Redesigning a nanobody against the RNA polymerase subunit Rpo4

The starting design is a 121-residue nanobody, modelled lying across two loops of Rpo4, a DNA-directed RNA polymerase subunit from the TACK group of archaea. All structures and outcomes here come from comparing computer predictions, and none is measured.

Target sequence: MRKVLSEKEITLAEALELLKVEEESLDPLQRRTLEYLSKFSKIDGDVANRIVERLTQETSLLRREAIMIVNIMPSDPIEITSLFSSSKRYISKEEAEKVLSIIKEETSRGK

Starting nanobody: QVQLVESGGGLVQAGGSLRLSCAASGFTIYRQALYWYRQAPGKEREWVAAIDDPEDRTRYADSVKGRFTISRDNAKNTVYLQMNSLKPEDTAVYYCNVPLDYEYGPSQQYWGQGTQVTVSA

Structure prediction before any mutation:
């Protein structure tokens, strides 16, 4: 029986980095899962985490919303507003542009 | 039934202060993210401030940072916006907002009726 003491949502990039630390101890199914998810990761875990922290500090986004943004890495304000339309989450065009500027700034810093 | 009721708006001179209140009913504000937005005539509604779970991490739009303070009183189920050093550009209807998810019914945001803040030059 497993006891969960705490849990925290993390980005895909962070999850991949954690799994890679223990890569040699993964069973074949876990290893295939790691390979599959690696095809969808677009940025380093450190970059992903910095973006999430800035989004949750500088915009109205909740942590789970910021993680969704970073997992997708949108390039257009319409993509951002579309991500939240089904949940009826209000995101103005101005705020969507702020989100993109944060993404662009952080992805250009650590080249 | 979820309700949010704002109060405390009014007319104030530039440089003055106001304190807005948002009384919540139908849910507890404890462990909820809570927001203030504002809307000037002819403009899109814009985010002003947020206070998050876990305990009271606050966030502000650049235009109000250092002048506005969001807070809450869980015992009174009420969210506050202390507005200092007010400018004519702060003139708007101010709304309280809670983005409740499916655990309180259909996933949707809840808004108050708004309270008018008018800052004269």

Residues are numbered sequentially along each chain, without an antibody numbering scheme. At the first loop, the binder's Tyr35 hydrogen-bonds to the backbone of target Ser60, and framework Trp47 covers target Glu58 to Ser60. From CDR2, Arg57 bonds to target Thr56, while Arg59 reaches the backbone of target Thr56, Thr59 and Leu61. At the second loop, the binder's Tyr37 bonds to target Arg89 and joins Arg45 and Trp111 around target Tyr90. Nearby, binder Asp62 forms a salt bridge with target Lys98.

Each trial modifies the best design so far, called the parent.

Trial 1 makes p.Pro54Glu + p.Gly105Leu + p.Pro106Asp and ranks better, becoming the parent. None of the old residues holds a steady contact, and the new ones add little: Asp106 grazes target Lys88, and Glu54 sits near the like-charged target Glu9. Elsewhere, binder Ala33 settles against target Leu62 and binder Asp53 pairs with target Arg64. Replacing prolines and a glycine may let the loops rearrange, but no single change can be credited.

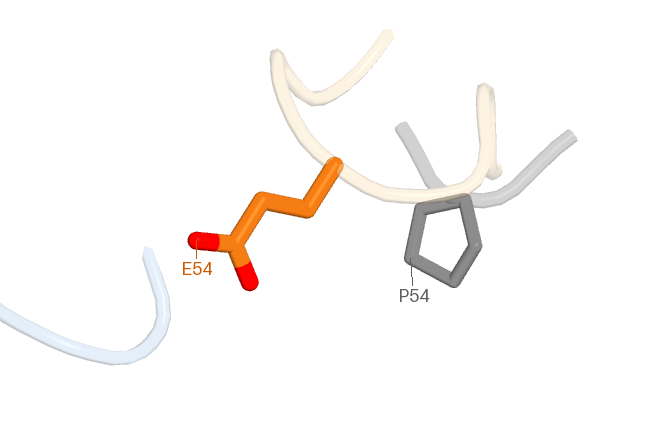
The binder's p.Pro54Glu, with no target residue close enough to draw; close-ups show old side chains in gray, new ones in orange and target residues in blue. These views use one predicted model apiece and draw its polar contacts as dashes; the description keeps to bonds found in a majority of the models.

In trial 2, p.Pro99Leu is predicted to improve binding. Proline only skims target Arg89, whereas leucine rests against it. Arginine has a long hydrocarbon stem beneath its charged tip, which probably suits the nonpolar leucine. Binder Glu44 also gains a bond to the backbone of target Glu94. The change is carried forward.

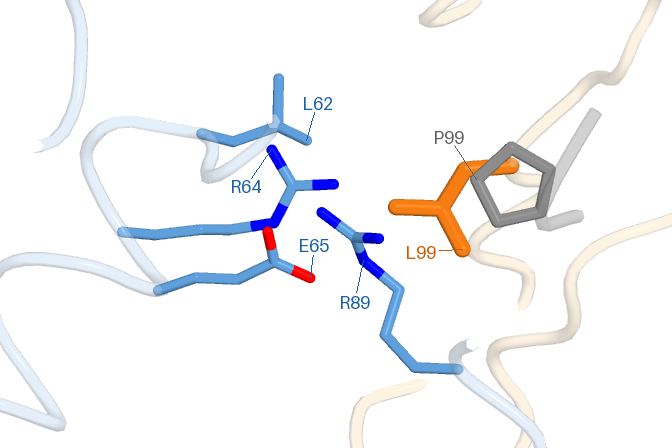
The p.Pro99Leu change near target Leu62, Arg64, Glu65 and Arg89.

Trial 3, p.Tyr35His, scores far below the parent. Histidine still touches target Ser60 but loses the bond to its backbone, and the new contacts with target Leu62, Arg64 and Glu94 go too. The shorter side chain apparently cannot replace the reach of the tyrosine hydroxyl.

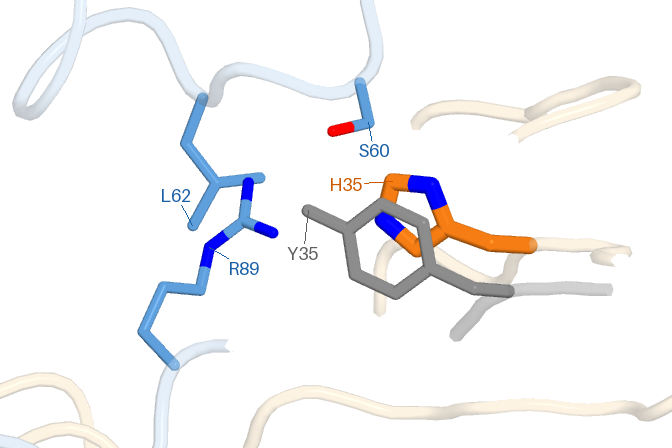
The p.Tyr35His change with target Ser60, Leu62 and Arg89.

With p.Asp52Glu + p.Arg59Pro + p.Leu99Ile in trial 4, the modelled interface deteriorates. Ile99 keeps contact with target Arg89 and adds Leu62, but Glu52 slips away from that leucine. Pro59, which cannot donate hydrogen bonds, trades the arginine's backbone bonds for contact with target Gln57. That is a plausible cost, though the changes are not separated here.

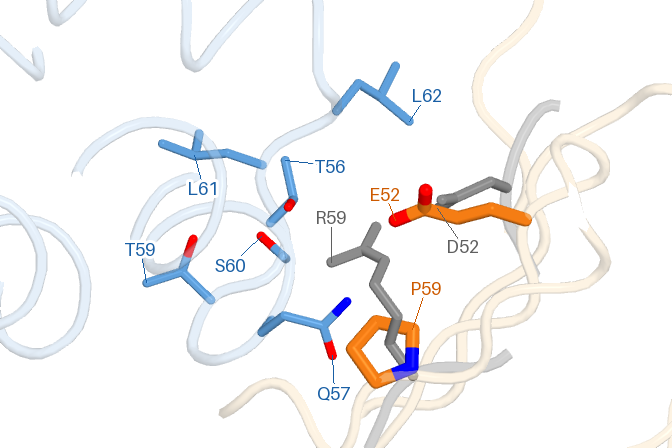
The p.Arg59Pro and p.Asp52Glu changes beside target Thr56 to Leu62.

Trial 5 combines p.Tyr35Asp + p.Asp52Ile + p.Gln108Trp and ranks far worse. The prediction finds no reliable placement for this nanobody, so its contacts cannot be read. Losing the tyrosine's bond to target Ser60 would fit trial 3, but either of the other changes could contribute.

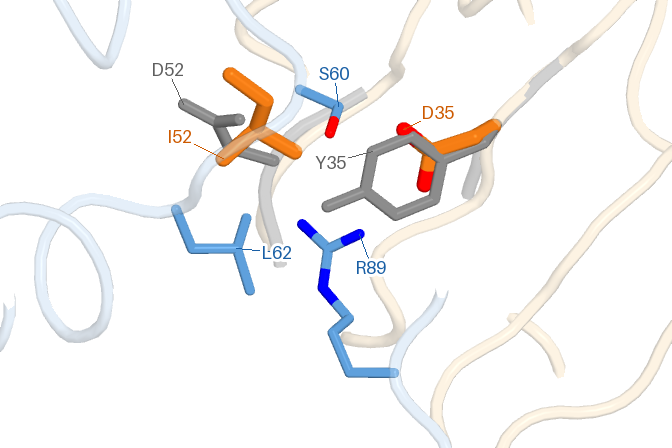
The p.Tyr35Asp and p.Asp52Ile changes, laid onto the parent's pose, with target Ser60, Leu62 and Arg89.

Trial 6 tests p.Arg59Pro alone, and it is predicted to impair binding. Proline again lies against target Gln57, with the bonds to the backbone of target Thr56, Thr59 and Leu61 gone. Binder Asp101 also loses a salt bridge with target Arg64. This change is enough to do harm, probably because exposed backbone carbonyls favor a hydrogen-bond donor.

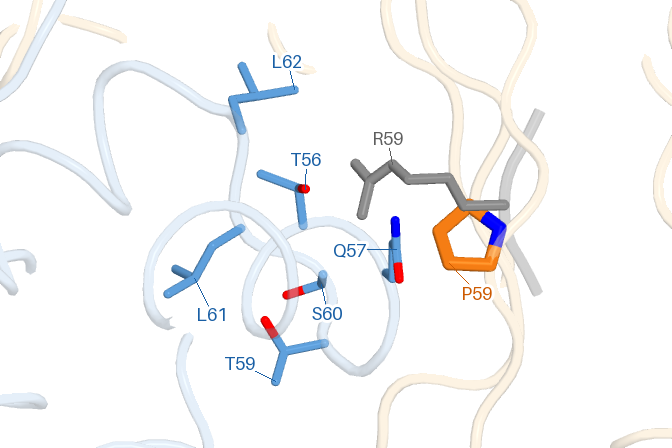
The p.Arg59Pro change along target Thr56 to Leu62.

Trial 7 pairs p.Arg59Asn + p.Leu99Phe and scores far below the parent. The binder's position is too uncertain to interpret. Asparagine is shorter than arginine and phenylalanine bulkier than leucine, but there are no dependable contacts to show which matters.

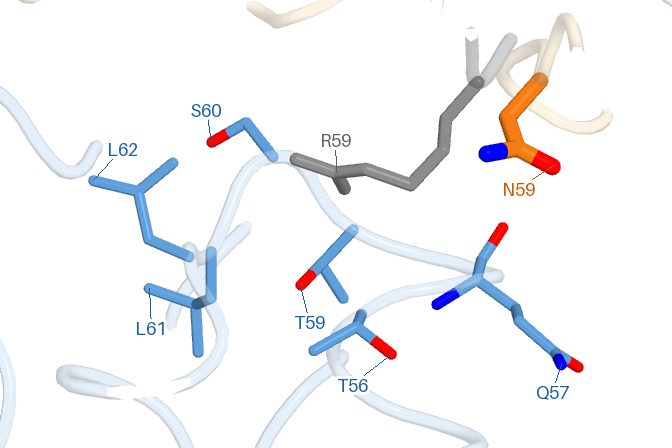
The p.Arg59Asn change with target Thr56 to Leu62.

In trial 8, p.Tyr35Gln + p.Asp52Phe + p.Arg59Gly ranks worse. Gln35 only brushes target Ser60, Gly59 gives up the arginine's backbone bonds, and Phe52 lies against target Thr56 where aspartate met Leu62. Binder Tyr60 gains a main-chain bond with target Gln57, which seems not to repay these losses or that of the bond from binder Tyr37 to target Arg89.

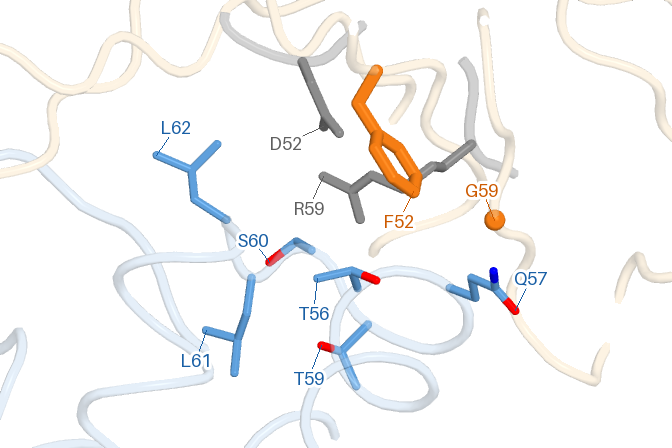
The p.Arg59Gly and p.Asp52Phe changes near target Thr56 to Leu62.

Trial 9 introduces p.Glu55Asp + p.Ser107Tyr, and the modelled interface improves. Binder position 55 has no steady contact before or after. Ser107 merely skims target Ser87, but Tyr107 lies against target Glu65 and Arg89 and hydrogen-bonds to the glutamate. Binder Tyr104 also gains a bond to target Glu9. A ring with a polar tip suits these long, charged side chains, making Tyr107 the likelier contributor, although it is not tested alone. Both changes enter the parent.

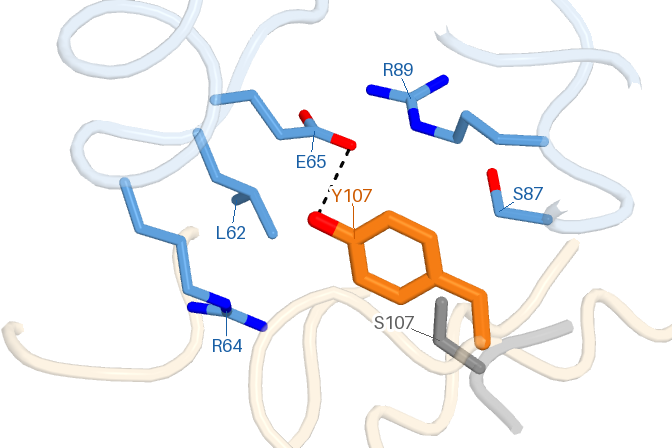
The p.Ser107Tyr change among target Leu62, Arg64, Glu65, Ser87 and Arg89.

Trial 10, p.Gln32Glu + p.Asp101Pro + p.Gln108Asp, ranks about level with the parent, which stays. Binder position 32 remains out of contact, and 108 still only grazes target Lys88. Pro101 gives up the salt bridge with target Arg64, but binder Tyr107 now bonds to that arginine, perhaps compensating.

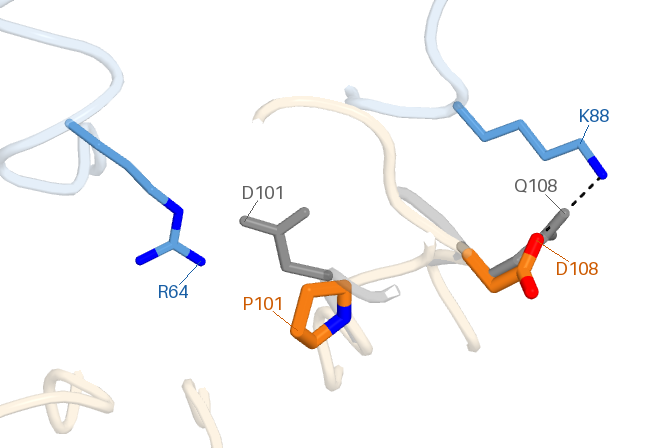
The p.Asp101Pro and p.Gln108Asp changes with target Arg64 and Lys88.

In trial 11, p.Arg57Ser + p.Leu99Trp is predicted to impair binding greatly. Ser57 loses the arginine's hold on target Thr56 and Gln57. Trp99 touches target Ser87 as well as Arg89, yet binder Tyr35 loses a bond it has acquired to Arg89, and binder Glu44 loosens from target Lys93 and Glu94. The large ring may disturb the fit, though its effect is not isolated.

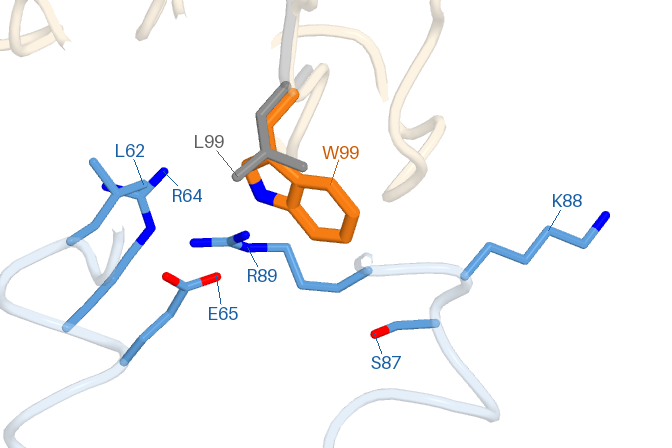
The p.Leu99Trp change with target Leu62, Arg64, Glu65 and Ser87 to Arg89.

Trial 12 makes p.Arg57Ser + p.Arg59Gln + p.Leu105Tyr and scores below the parent. Ser57 has no steady contact, and Gln59 makes none of the arginine's backbone bonds. In this parent, Leu105 nestles against target Arg64, Glu65 and Met68; of these, tyrosine keeps only Arg64, while adding a bond to target Glu9. The cost could come from either loop.

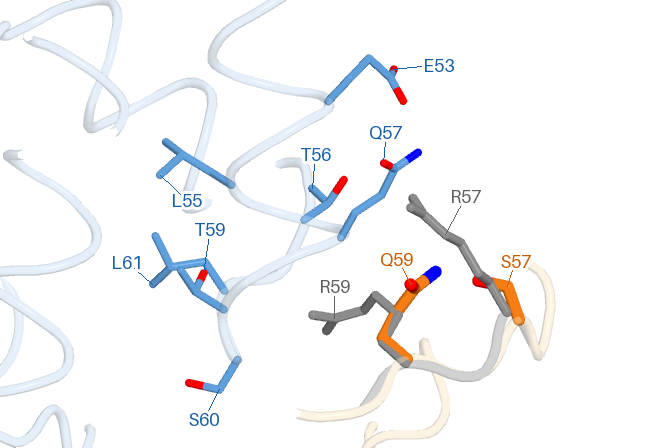
The p.Arg59Gln and p.Arg57Ser changes near target Glu53, Thr56, Gln57 and Ser60.

With p.Arg57Tyr + p.Arg59Ser + p.Asp101Glu in trial 13, predicted binding is essentially unchanged, and the parent stays. Tyr57 leans on target Thr56 in place of bonding to it, Ser59 keeps a bond to that residue's backbone, and Glu101 preserves the salt bridge with target Arg64. Binder Tyr107 adds a main-chain bond with target Ser87. Arg59 is therefore replaceable in this setting, possibly because serine still serves as a donor to the backbone.

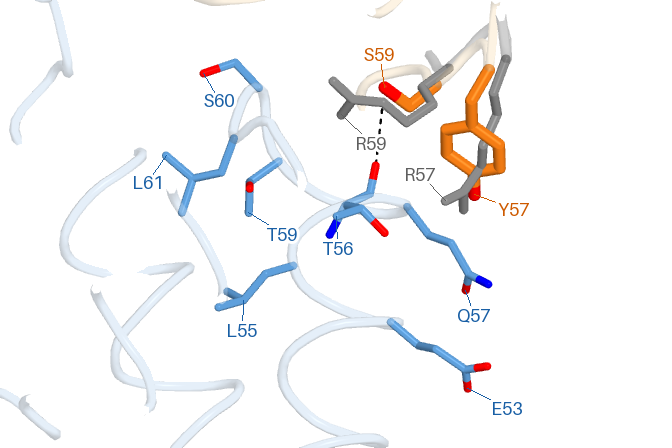
The p.Arg59Ser and p.Arg57Tyr changes near target Glu53, Thr56, Gln57 and Ser60.

Trial 14, p.Asp52Gln + p.Asp53Glu + p.Leu99Gly, ranks far worse. Gln52 loses a faint contact with target Leu62, Glu53 keeps its charge but not the salt bridge with target Arg64, and Gly99 has no side chain to offer target Arg89. Binder Tyr35 also loses its bonds to target Ser60 and Arg89, suggesting that the disruption spreads beyond the changed positions.

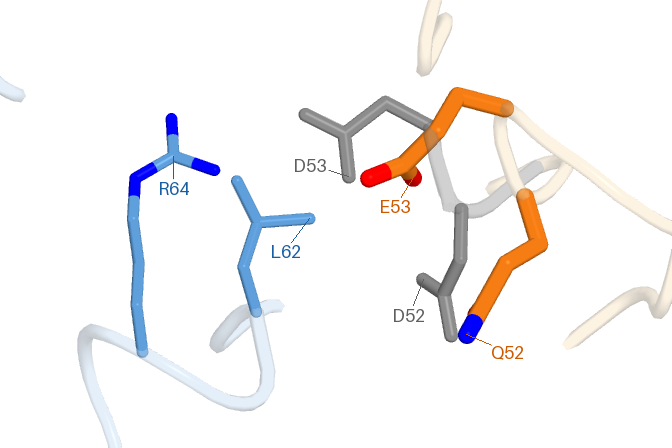
The p.Asp53Glu and p.Asp52Gln changes with target Leu62 and Arg64.

Trial 15 takes p.Gln108Asp by itself and scores about the same as the parent, so it is not kept. A glancing contact with target Lys88 becomes a salt bridge, while binder Arg57 loses touch with target Gln57. An exposed charge pair may gain little over contact with water.

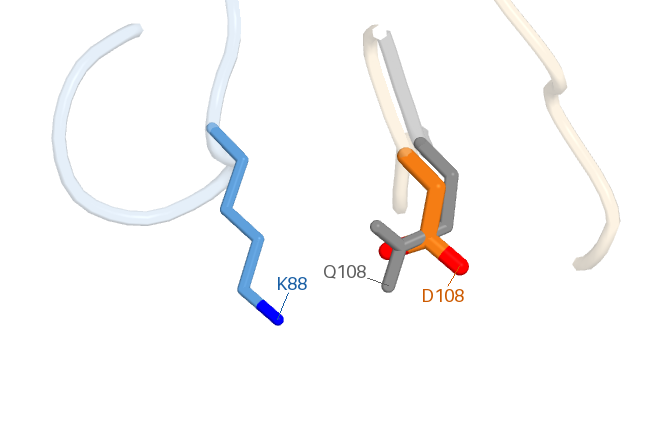
The p.Gln108Asp change beside target Lys88.

In trial 16, p.Arg57Thr leaves the ranking about where it was, and the parent stands. Threonine drops the contacts with target Thr56 and Gln57, while binder Tyr37 gains a bond to target Ser60. Arg57 appears dispensable, which hints that the accompanying changes matter more in trials 11 and 12.

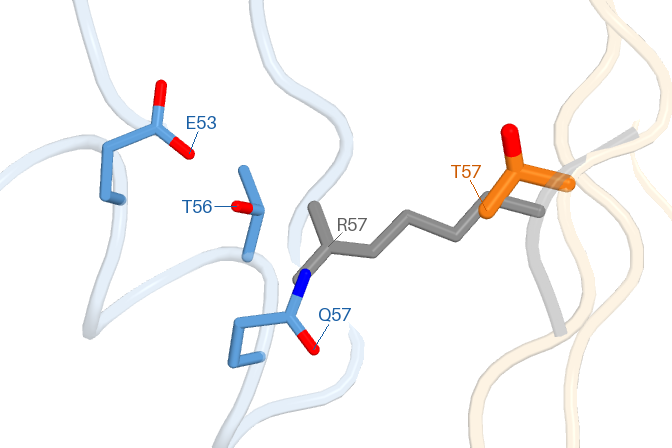
The p.Arg57Thr change with target Glu53, Thr56 and Gln57.

Trial 17, p.Leu105Trp, scores level with the parent and is not adopted. Tryptophan covers target Arg64, Glu65 and Met68 just as leucine does, while binder Asp101 and Tyr104 lose some contact with target Arg64 and Glu9, respectively. The patch seems to accept extra bulk without rewarding it.

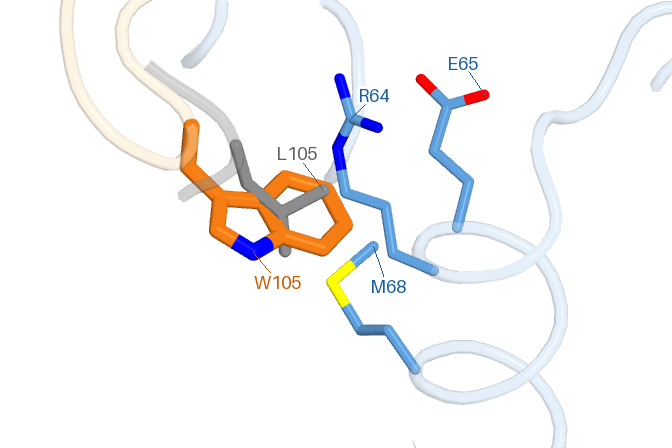
The p.Leu105Trp change against target Arg64, Glu65 and Met68.

With p.Asp52Asn + p.Arg59Tyr + p.Tyr107Asn in trial 18, the modelled interface deteriorates. Asn52 grazes target Leu62 much as aspartate does. Tyr59 lies against target Thr56 and Gln57 without the backbone bonds, and Asn107 gives up target Glu65 and Arg89 for a light touch on Ser87. Either loss could account for the drop.

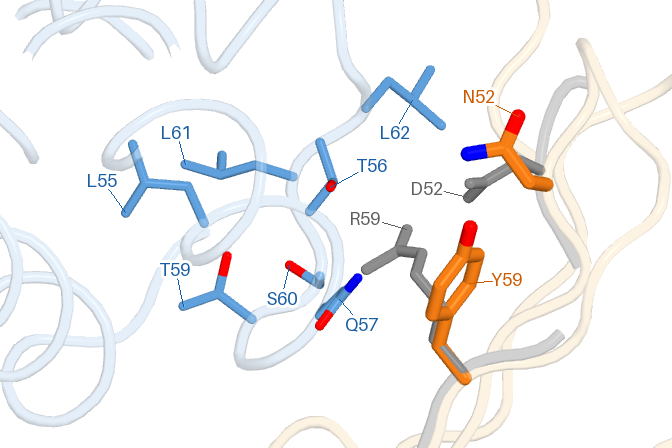
The p.Arg59Tyr and p.Asp52Asn changes along target Leu55 to Leu62.

The best design overall comes from trial 9 and carries p.Pro54Glu + p.Glu55Asp + p.Pro99Leu + p.Gly105Leu + p.Pro106Asp + p.Ser107Tyr. It ranks far better than the start, with a moderately confident predicted interface.

Final nanobody: QVQLVESGGGLVQAGGSLRLSCAASGFTIYRQALYWYRQAPGKEREWVAAIDDEDDRTRYADSVKGRFTISRDNAKNTVYLQMNSLKPEDTAVYYCNVLLDYEYLDYQQYWGQGTQVTVSA

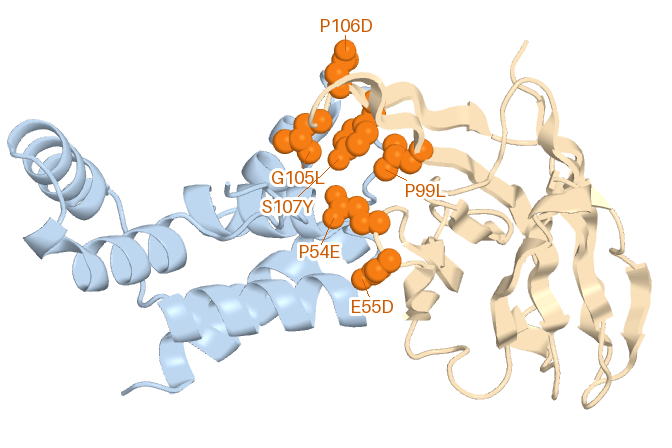
The final complex, with the target in pale blue, the binder in pale orange and side chains that differ from the start as orange spheres.

Against this target, the predictions favor a binder that holds both loops. At the first, they favor tyrosine at binder position 35, bonded to the backbone of target Ser60, and a side chain at 59 that bonds to the backbone around target Thr56: arginine, or serine in one combination. At the second, they favor leucine at binder position 99 against target Arg89. The framework's Tyr37, Arg45 and Trp111 surround target Tyr90 and its Trp47 covers the first loop, though none of them is varied.

The best model also engages the helix bearing target Arg64, Glu65 and Met68. Acidic binder residues 53, 54 and 101 pair with the arginine, though the acid at 101 can be lost in one combination. Leucine or tryptophan at binder position 105 covers the helix, and Tyr107 spans target Glu65 and Arg89. Binder positions 57 and 108 look tolerant.

The clearest things to avoid are histidine at binder position 35 and proline at 59. Other replacements of Tyr35, and glycine or an aromatic ring at 99, also rank poorly, but only alongside other changes. Extra bulk at 105 or an added salt bridge from 108 brings no predicted gain.